# Changing a nanobody's interface with a tetratricopeptide repeat protein

The site on this bacterial tetratricopeptide repeat protein poses a problem of mixed chemistry. Its largely helical surface presents aromatic and aliphatic side chains alongside glutamates and arginines. A binder has to cover the oily parts without stripping water from charges that it cannot pair with.

Target sequence: MLEDSTARQPLSNKEKRDLDVEIGFLEGLTKRDPQYVEALQLLGDNYTKRDRFHDGLTVDEHLSRLLPEDSMVYYNLACSYSLTDRIDESITALIKAVHLGYDDSQWMDTDPDLNNVRTDPRYQRIRRQLEVKFSSH

Starting nanobody: EVQLVESGGRLVRTGGSLRLSCAASGSTSSISAYGWFRQAPGKEREVVALIIVESGSTWHADFVKGRFTISRDNAKNTVYLQMNSLKPEDTAVYYCAALDRVTKRIYWGQGTQVTVSS

Computed backbone of the complex, before any changes:
């Protein structure tokens, strides 16, 4: 475990209970207002922290329809596709995130949510495109 | 940082009424929703009522519909739960929660005890 910055950390039972209460609040809000972007964003984050990756993917797909020009939304969508073993979709979403302006290559290389996609040869092409795009000035 | 302080919980008889208050302080301008939750002994915390700040939209759980009403005053720093026709199964610690859309955090109060006697 030393030096493994990409490993996900386990949750205590208290942390799980706290997340489940927060998820209940956010599910209540977003069920009543499906356009409630801030609540959806936090709900998606909490689903992922709670290892509810398919629920997180559903939220991130919804967010991509609400905010089709938001680079961070497509980055998170790529993470959700990676976490659910949808590699082709993850690559497509990551390309779009970079196109829309996502530029944190250091986090992209270390984010544990992208472990499944980072081994795909197309990932290196995305990384090269990101370096060229954001270092050319 | 947001702090929430609940008040108004006490012992009441079946059929009685209570009004709970939740005072929000600190950086409250970005709070976008409030909720009342309750936790009975040995049970998980459950949502009772919600209010969305911008629209004023409210929602109430079916087990309290017609009996409890969430509201927010015009000063915009206090949220209420009016509780009518109380039953012994309403006995719980009641918590206020607030969602801050800027910090993306949910803040919780300390809770206030409501006890409904037969």
């Amino acid at each position: 475990m030393l030096e493994d910055s990409t490993a996900r950390q386990p949750l205590s039972n208290k942390e799980k209970r706290d997340l489940d209460v927060e998820i209940g609040f956010l599910e209540g809000l977003t069920k009543r207002d499906p356009q409630y972007v801030e609540a959806l964003q936090l709900l998606g984050d909490n689903y992922t922290k709670r290892d509810r990756f398919h629920d997180g993917l559903t939220v991130d797909e919804h967010l991509s329809r609400l905010l089709p020009e938001d680079s961070m939304v497509y980055y998170n969508l790529a993470c959700s596709y990676s976490l659910t073993d949808r590699i082709d979709e993850s690559i497509t979403a990551l390309i779009k995130a970079v196109h829309l302006g996502y530029d944190d290559s250091q986090w992209m290389d270390t984010d544990p949510d992208l472990n499944n996609v980072r081994t795909d040869p197309r990932y290196q092409r995305i990384r090269r495109q990101l370096e060229v795009k954001f270092s050319s000035h | 940082e947001v702090q929430l302080v609940e008040s108004g919980g006490r012992l009441v008889r079946t059929g009685g009424s209570l009004r709970l208050s939740c005072a929000a302080s600190g950086s409250t301008s970005s709070i976008s929703a409030y909720g009342w939750f309750r936790q009975a002994p040995g049970k998980e915390r459950e949502v009772v009522a919600l209010i969305i700040v911008e629209s004023g939209s409210t929602w109430h759980a079916d087990f309290v519909k017609g009996r409890f009403t969430i509201s927010r005053d015009n000063a915009k720093n206090t949220v209420y739960l009016q509780m009518n026709s109380l039953k012994p199964e309403d006995t719980a610690v009641y918590y206020c929660a607030a969602l801050d859309r800027v910090t993306k955090r949910i803040y919780w109060g300390q809770g206030t005890q409501v006890t409904v006697s037969s």

Each mutant was made from the parent sequence, meaning the best design up to that point, and every change was to the nanobody. All structures, gains, losses and ties described here were computed estimates, not measurements. Residues are numbered sequentially along each chain, not by an antibody scheme.

1. If tested, Tyr34→Phe with Leu50→Ser was expected to come out about level with the parent sequence. In CDR1, either ring at position 34 only grazed the target's Phe25. In CDR2, Leu50 had rested against target Phe25, Gly28 and Leu29, whereas the smaller serine reached only Phe25. That lost packing carried no evident net cost, but neither change was kept.

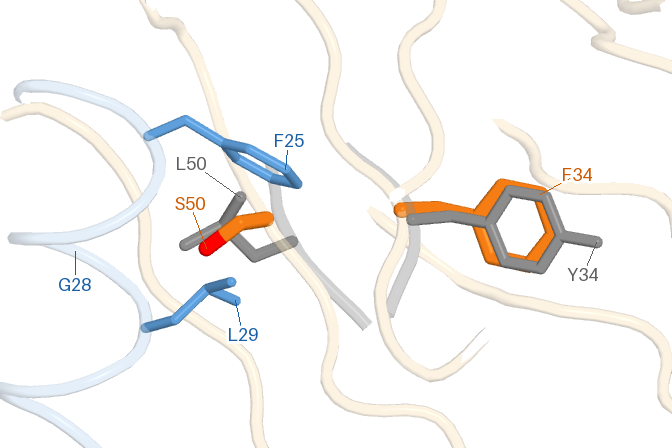
Leu50→Ser and Tyr34→Phe near target Phe25, Gly28 and Leu29, with old side chains gray, new ones orange and target residues blue. The close-ups each come from a single predicted structure, whose polar contacts are dashed; some don't hold up in repeat predictions, and the text doesn't count them.

2. As for Gly35→Leu with Arg101→Lys, this mutant was predicted to bind far more loosely. Gly35 in CDR1 had skimmed the target's Phe25, and Arg101 in CDR3 had leaned on its Glu38. No reliable bound structure emerged. Since lysine preserved the charge, the bulk added at glycine seemed the likelier cause, though the two changes were not separated.

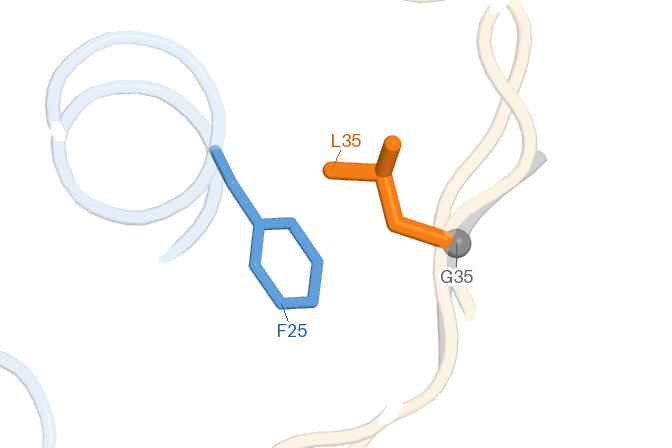
Gly35→Leu beside target Phe25, with the mutant laid onto the earlier design's pose.

3. Predicted binding with Ser32→Tyr and Ala98→Arg worsened. Ser32 in CDR1 had hydrogen-bonded to the target's Tyr36, and tyrosine traded that bonding for packing against target Leu29, Tyr36 and Ala39. Position 98 in CDR3 stayed marginal to target Phe25. Elsewhere, CDR3 lost contacts with target Leu26, Ala39 and Gln41, suggesting that the larger side chains had disturbed the surrounding fit.

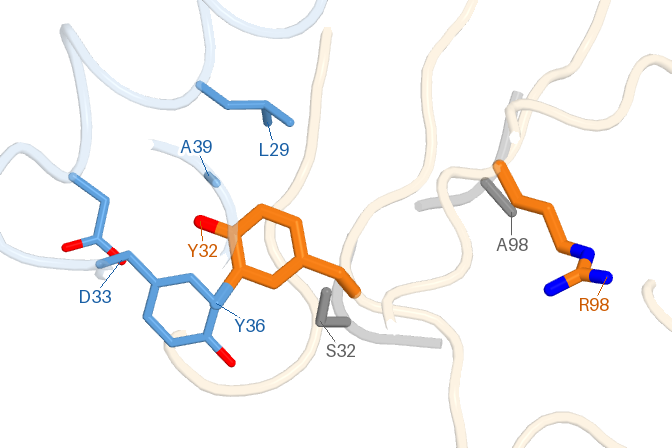
Ser32→Tyr and Ala98→Arg with target Leu29, Asp33, Tyr36 and Ala39.

4. The changes were Ile52→Met and Ile106→Tyr, and the modelled hold on the target became much looser. Ile52 in CDR2 had touched the target's Tyr36, while Ile106 in CDR3 had nestled among its Glu22, Phe25, Leu26 and Leu42. The mutant could not be placed with confidence. Tyrosine may have been too large for that mostly oily niche, although methionine could also have contributed.

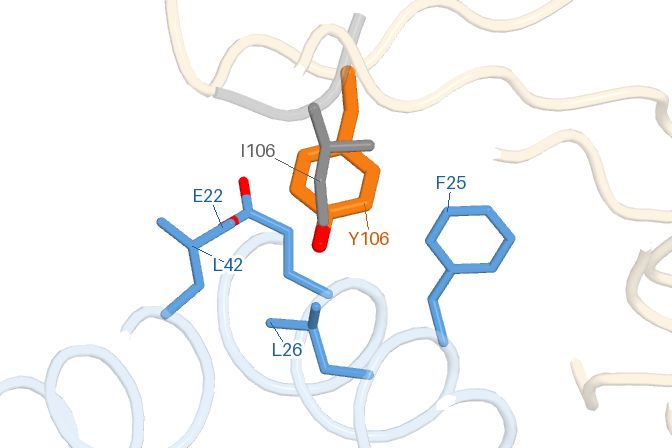
Ile106→Tyr among target Glu22, Phe25, Leu26 and Leu42.

5. Gly35→Ile with Arg101→Lys counted as a heavy loser for predicted binding. No trustworthy complex showed what became of the old contacts with target Phe25 and Glu38. Branched isoleucine plausibly needed room that glycine had not, but the same lysine change accompanied it as in mutant 2, leaving the blame unsettled.

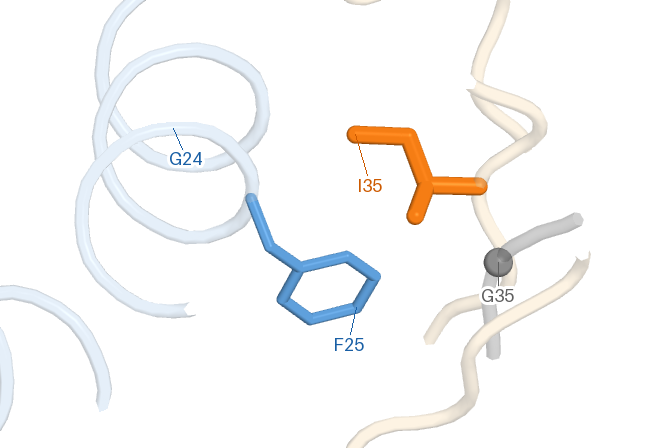
Gly35→Ile beside target Gly24 and Phe25.

6. Put to a test, Ala33→Ser with Lys104→Leu was expected to finish ahead of the parent sequence. In CDR1, serine kept alanine's packing against target Leu29 and Tyr36 and added a hydrogen bond to Tyr36, offering a polar partner with little extra bulk. In CDR3, position 104 exchanged a hydrogen bond to target Gln41 for packing against target Glu38. The binder's Leu99 also reached that same tyrosine. Either change could have helped, and both entered the parent sequence.

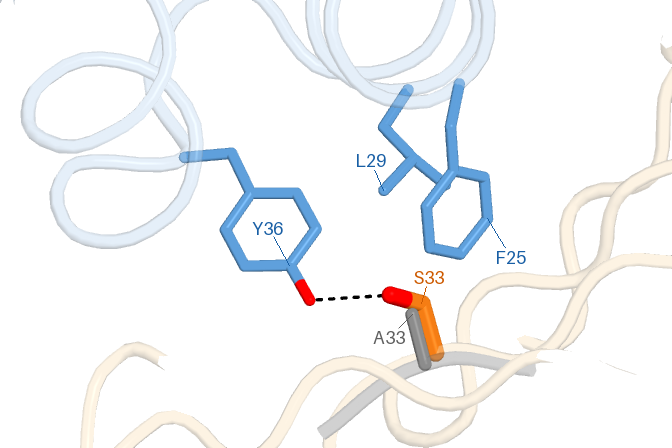
Ala33→Ser with target Phe25, Leu29 and Tyr36.

7. Regarding Ser33→Gly with Leu50→Tyr, the prediction was much looser binding, and the bound arrangement was uncertain. Glycine removed the serine side chain that had met target Leu29 and Tyr36. Tyrosine put a broad ring where leucine had lain close against the target helix at Gly28. Lost contact, crowding or both could have been responsible.

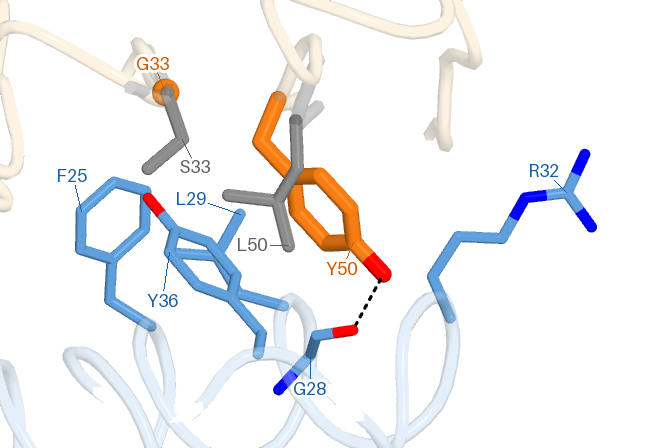
Leu50→Tyr and Ser33→Gly with target Phe25, Gly28, Leu29, Arg32 and Tyr36.

8. Computed binding with Leu50→Trp and Ile52→Trp worsened sharply. In the parent sequence, these CDR2 residues had together covered target Phe25, Gly28, Leu29, Arg32 and Tyr36. The mutant found no convincing placement, perhaps because two rigid indole rings could not fit the space occupied by compact aliphatic side chains.

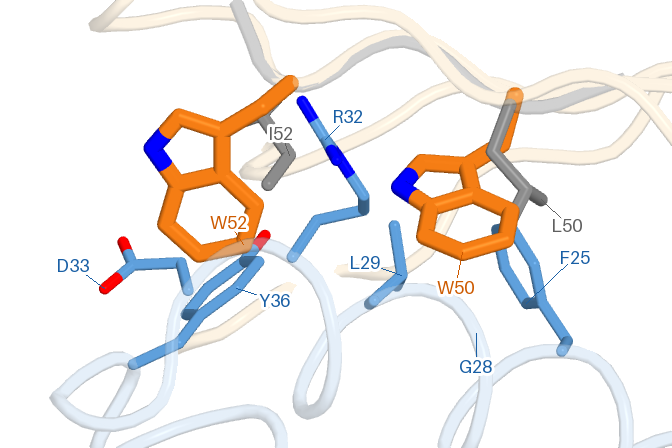
Leu50→Trp and Ile52→Trp laid onto the earlier design's pose, near target Phe25, Leu29, Arg32 and Tyr36.

9. Here the changes were Thr58→Asp and Ile106→Leu, and their predicted effect was a far looser hold. Position 58 in CDR2 kept its backbone hydrogen bond to target Arg32. Leu106 still met target Glu22 and Phe25 but no longer its Leu26 or Leu42, and the binder's Ser33, Ile52 and Leu99 all lost packing against target Tyr36. Leucine and isoleucine are the same size, so branching may have mattered, though the new negative charge could not be excluded.

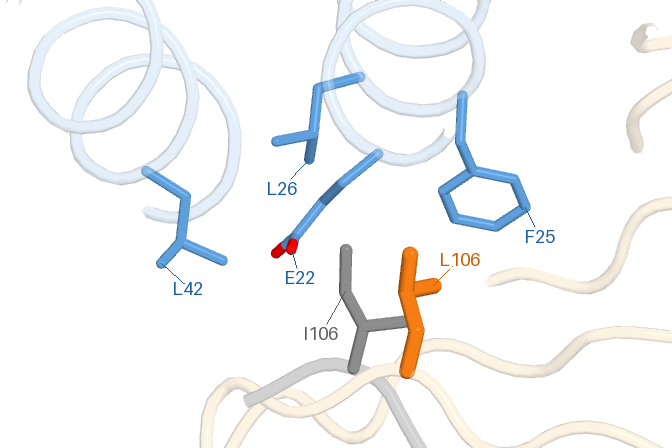
Ile106→Leu among target Glu22, Phe25, Leu26 and Leu42.

10. Ile52→Asp with Leu104→Asn rated as a loser for modelled binding, by a wide margin. Ile52 had lain against target Arg32 and Tyr36, and Leu104 against target Glu38. Aspartate might in principle have paired with the arginine, but no dependable structure supported that idea. Replacing two oily side chains with polar ones probably sacrificed useful packing.

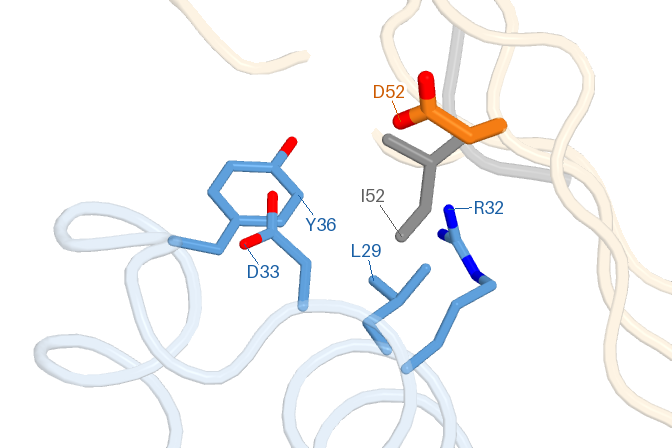
Ile52→Asp with target Leu29, Arg32, Asp33 and Tyr36.

11. In a test, Ser33→Phe with Thr58→Tyr was expected to fall far behind the parent sequence. Phenylalanine lacked serine's hydroxyl and needed much more room beside target Leu29 and Tyr36. Thr58's hydrogen bond to target Arg32 had involved backbone, so position 33 seemed the stronger suspect, but the new complex was too uncertain to confirm this.

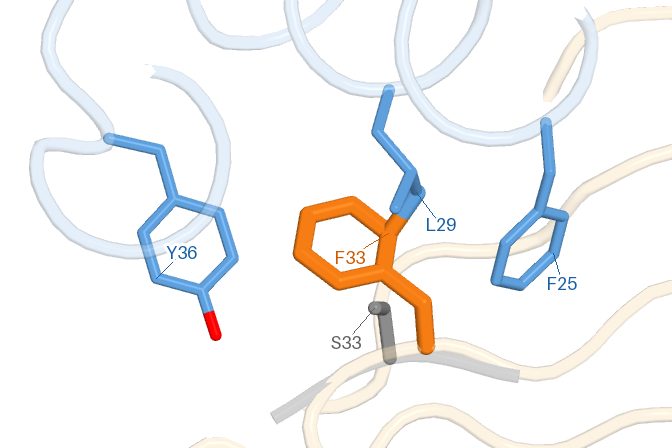
Ser33→Phe with target Phe25, Leu29 and Tyr36.

12. As for Ser32→Trp with Leu104→Lys, the nanobody was predicted to bind much more weakly, with no settled position on the target. Tryptophan replaced a small hydrogen-bonding partner of target Tyr36, while lysine restored the starting residue where leucine had touched target Glu38. Because the starting design had accommodated that lysine, the large ring was the more plausible obstacle.

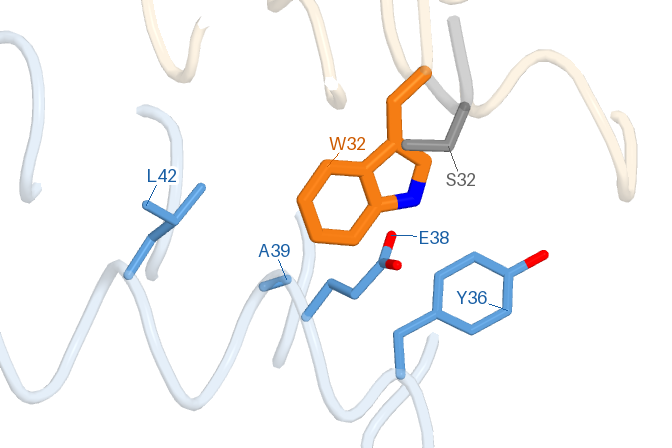
Ser32→Trp with target Tyr36, Glu38, Ala39 and Leu42.

13. Modelled binding with Ser33→Trp and Ile52→Tyr deteriorated greatly. Both original residues had pressed against the target's Tyr36, and Ser33 had also hydrogen-bonded to it. The new contacts could not be established, but adding two aromatic rings around one target tyrosine may have overfilled that part of the interface.

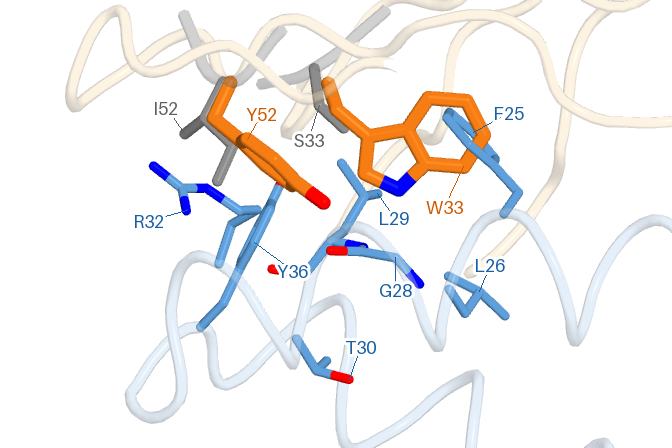
Ser33→Trp and Ile52→Tyr laid onto the earlier design's pose, near target Phe25, Leu29, Arg32 and Tyr36.

14. This mutant carried Ser32→Val and Leu50→Trp, and its computed hold was far looser. Valine removed a hydroxyl beside target Tyr36, and tryptophan enlarged the residue facing target Phe25, Gly28 and Leu29. No credible complex resulted. Every mutant with an aromatic residue at binder position 50 had fared similarly, suggesting a size limit, although each carried a second change.

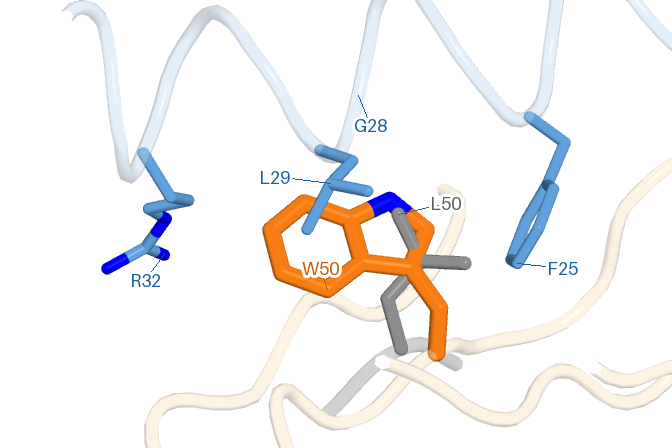
Leu50→Trp with target Phe25, Gly28, Leu29 and Arg32.

15. Arg101→Ser with Thr103→Val counted as a winner for predicted binding. Within CDR3, serine touched target Glu38 as arginine had, so a positive charge was apparently unnecessary there. Position 103 made no lasting target contact before or after, while the neighbouring Leu104 gained packing against target Gln41. The loop may have settled more favorably, and both changes were carried forward.

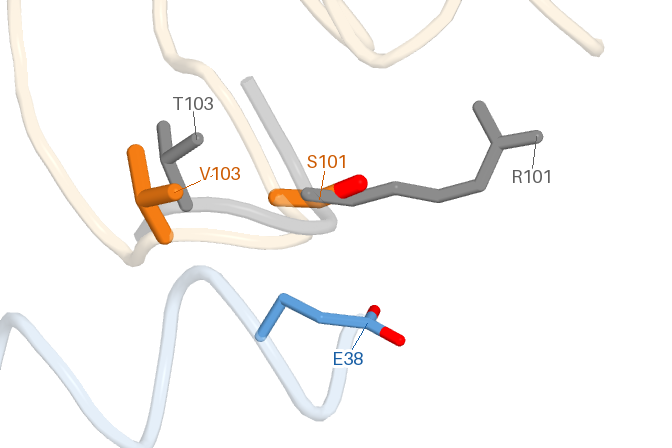
Arg101→Ser and Thr103→Val with target Glu38.

16. If tested, Trp59→Gln with Ile106→Phe was expected to trail the parent sequence. Trp59 in CDR2 had offered target Arg32 a broad ring, whereas glutamine merely brushed it. Phe106 kept target Glu22, Phe25 and Leu26 but missed its Leu42. Other binder residues picked up contacts with target Arg32 and Leu42, yet Leu99 left target Phe25 and CDR1 lost part of its grip on target Tyr36. The new contacts apparently did not compensate.

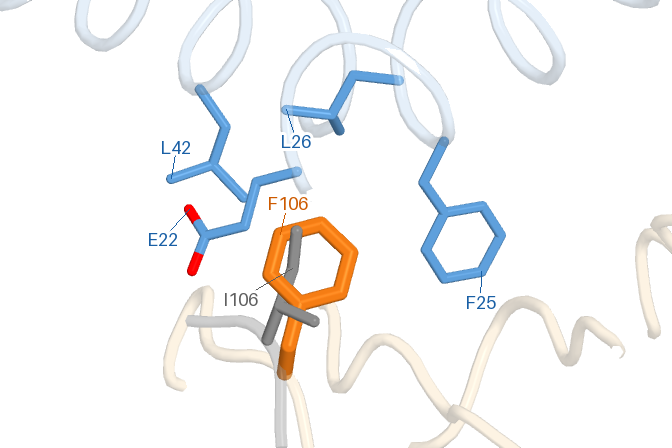
Ile106→Phe among target Glu22, Phe25, Leu26 and Leu42.

17. Regarding Ser30→Gly in CDR1 with Val53→Leu in CDR2, the prediction was tighter binding. Neither position touched the target consistently, before or after. The binder's Leu99 gained packing against target Leu29, while backbone hydrogen bonds from Ser32 to target Tyr36 and from Thr58 to target Arg32 disappeared. These contacts did not clearly explain the gain, which may have reflected loop shape. Both changes joined the parent sequence.

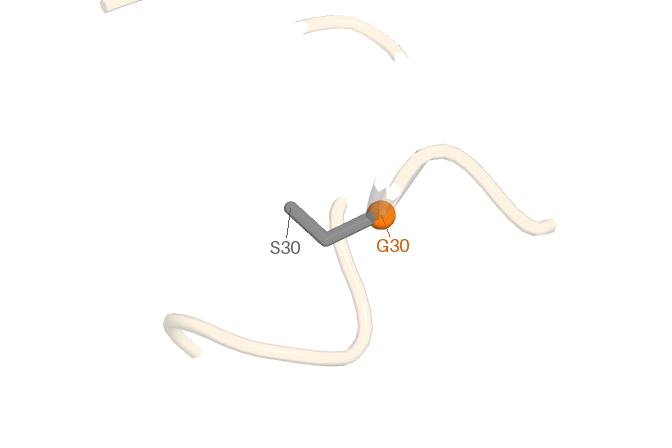
Ser30→Gly, with no target residue close enough to be drawn.

18. Predicted binding with Gly35→Leu and Trp59→Asp worsened severely. Leu35 packed against the target's Phe25, which glycine had only skimmed, but the binder's Phe37 and Leu50 both lost that ring, as though displaced by the newcomer. Asp59 still touched target Arg32, and binder Leu50 and Trp108 gained contacts with target Arg32 and Glu22, respectively. Losing the tryptophan may also have hurt, and the parent sequence stayed unchanged.

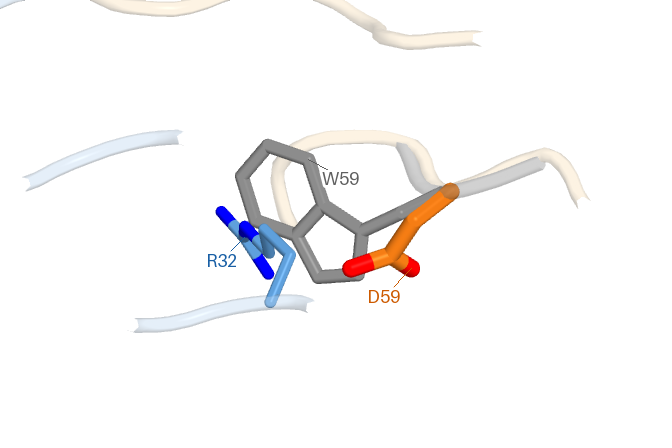
Trp59→Asp beside target Arg32, with the old binder laid onto the new pose.

The best design overall was mutant 17, which combined Ser30→Gly, Ala33→Ser, Val53→Leu, Arg101→Ser, Thr103→Val and Lys104→Leu. It was predicted to bind far better than the starting nanobody, and its interface was modelled with confidence.

Final sequence: EVQLVESGGRLVRTGGSLRLSCAASGSTSGISSYGWFRQAPGKEREVVALIILESGSTWHADFVKGRFTISRDNAKNTVYLQMNSLKPEDTAVYYCAALDSVVLRIYWGQGTQVTVSS

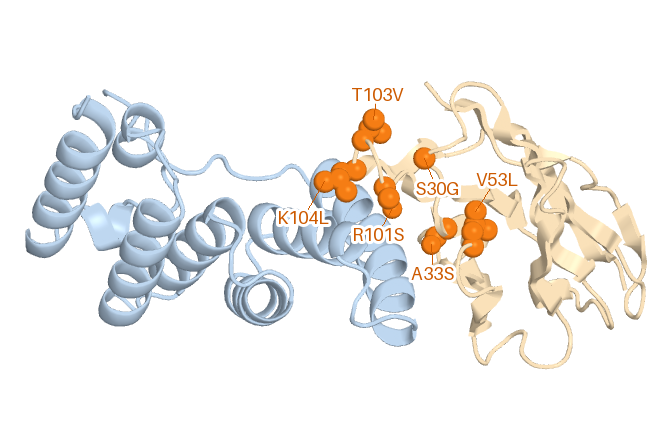
The whole final complex, with the target pale blue, the binder pale orange and side chains that differ from the start as orange spheres.

For this target, the predictions favored a closely fitted hydrophobic surface with small polar residues beside it. The binder's Phe37, Leu50, Ala97, Leu99 and Ile106 surrounded target Phe25, with Ile106 also reaching target Leu26 and Leu42. Serines at binder positions 32 and 33 hydrogen-bonded to target Tyr36, while the aliphatic Ile52 and Leu99 packed against it. Around these, binder Trp59 met target Arg32, the uncharged Ser101 and Leu104 met target Glu38, and framework residues covered target Val21.

The predictions disfavored mutants with aromatic rings at binder positions 32, 33, 50 or 52, bulk in place of Gly35, aspartate at 52, or any tried replacement of Trp59 or Ile106, even the closely related leucine at 106. Because changes always came in pairs, these preferences remained inferences. The favored designs left the residues around target Phe25 intact, added a small hydrogen-bonding group beside target Tyr36, and confined their other changes to the edges of the interface and nearby loop positions.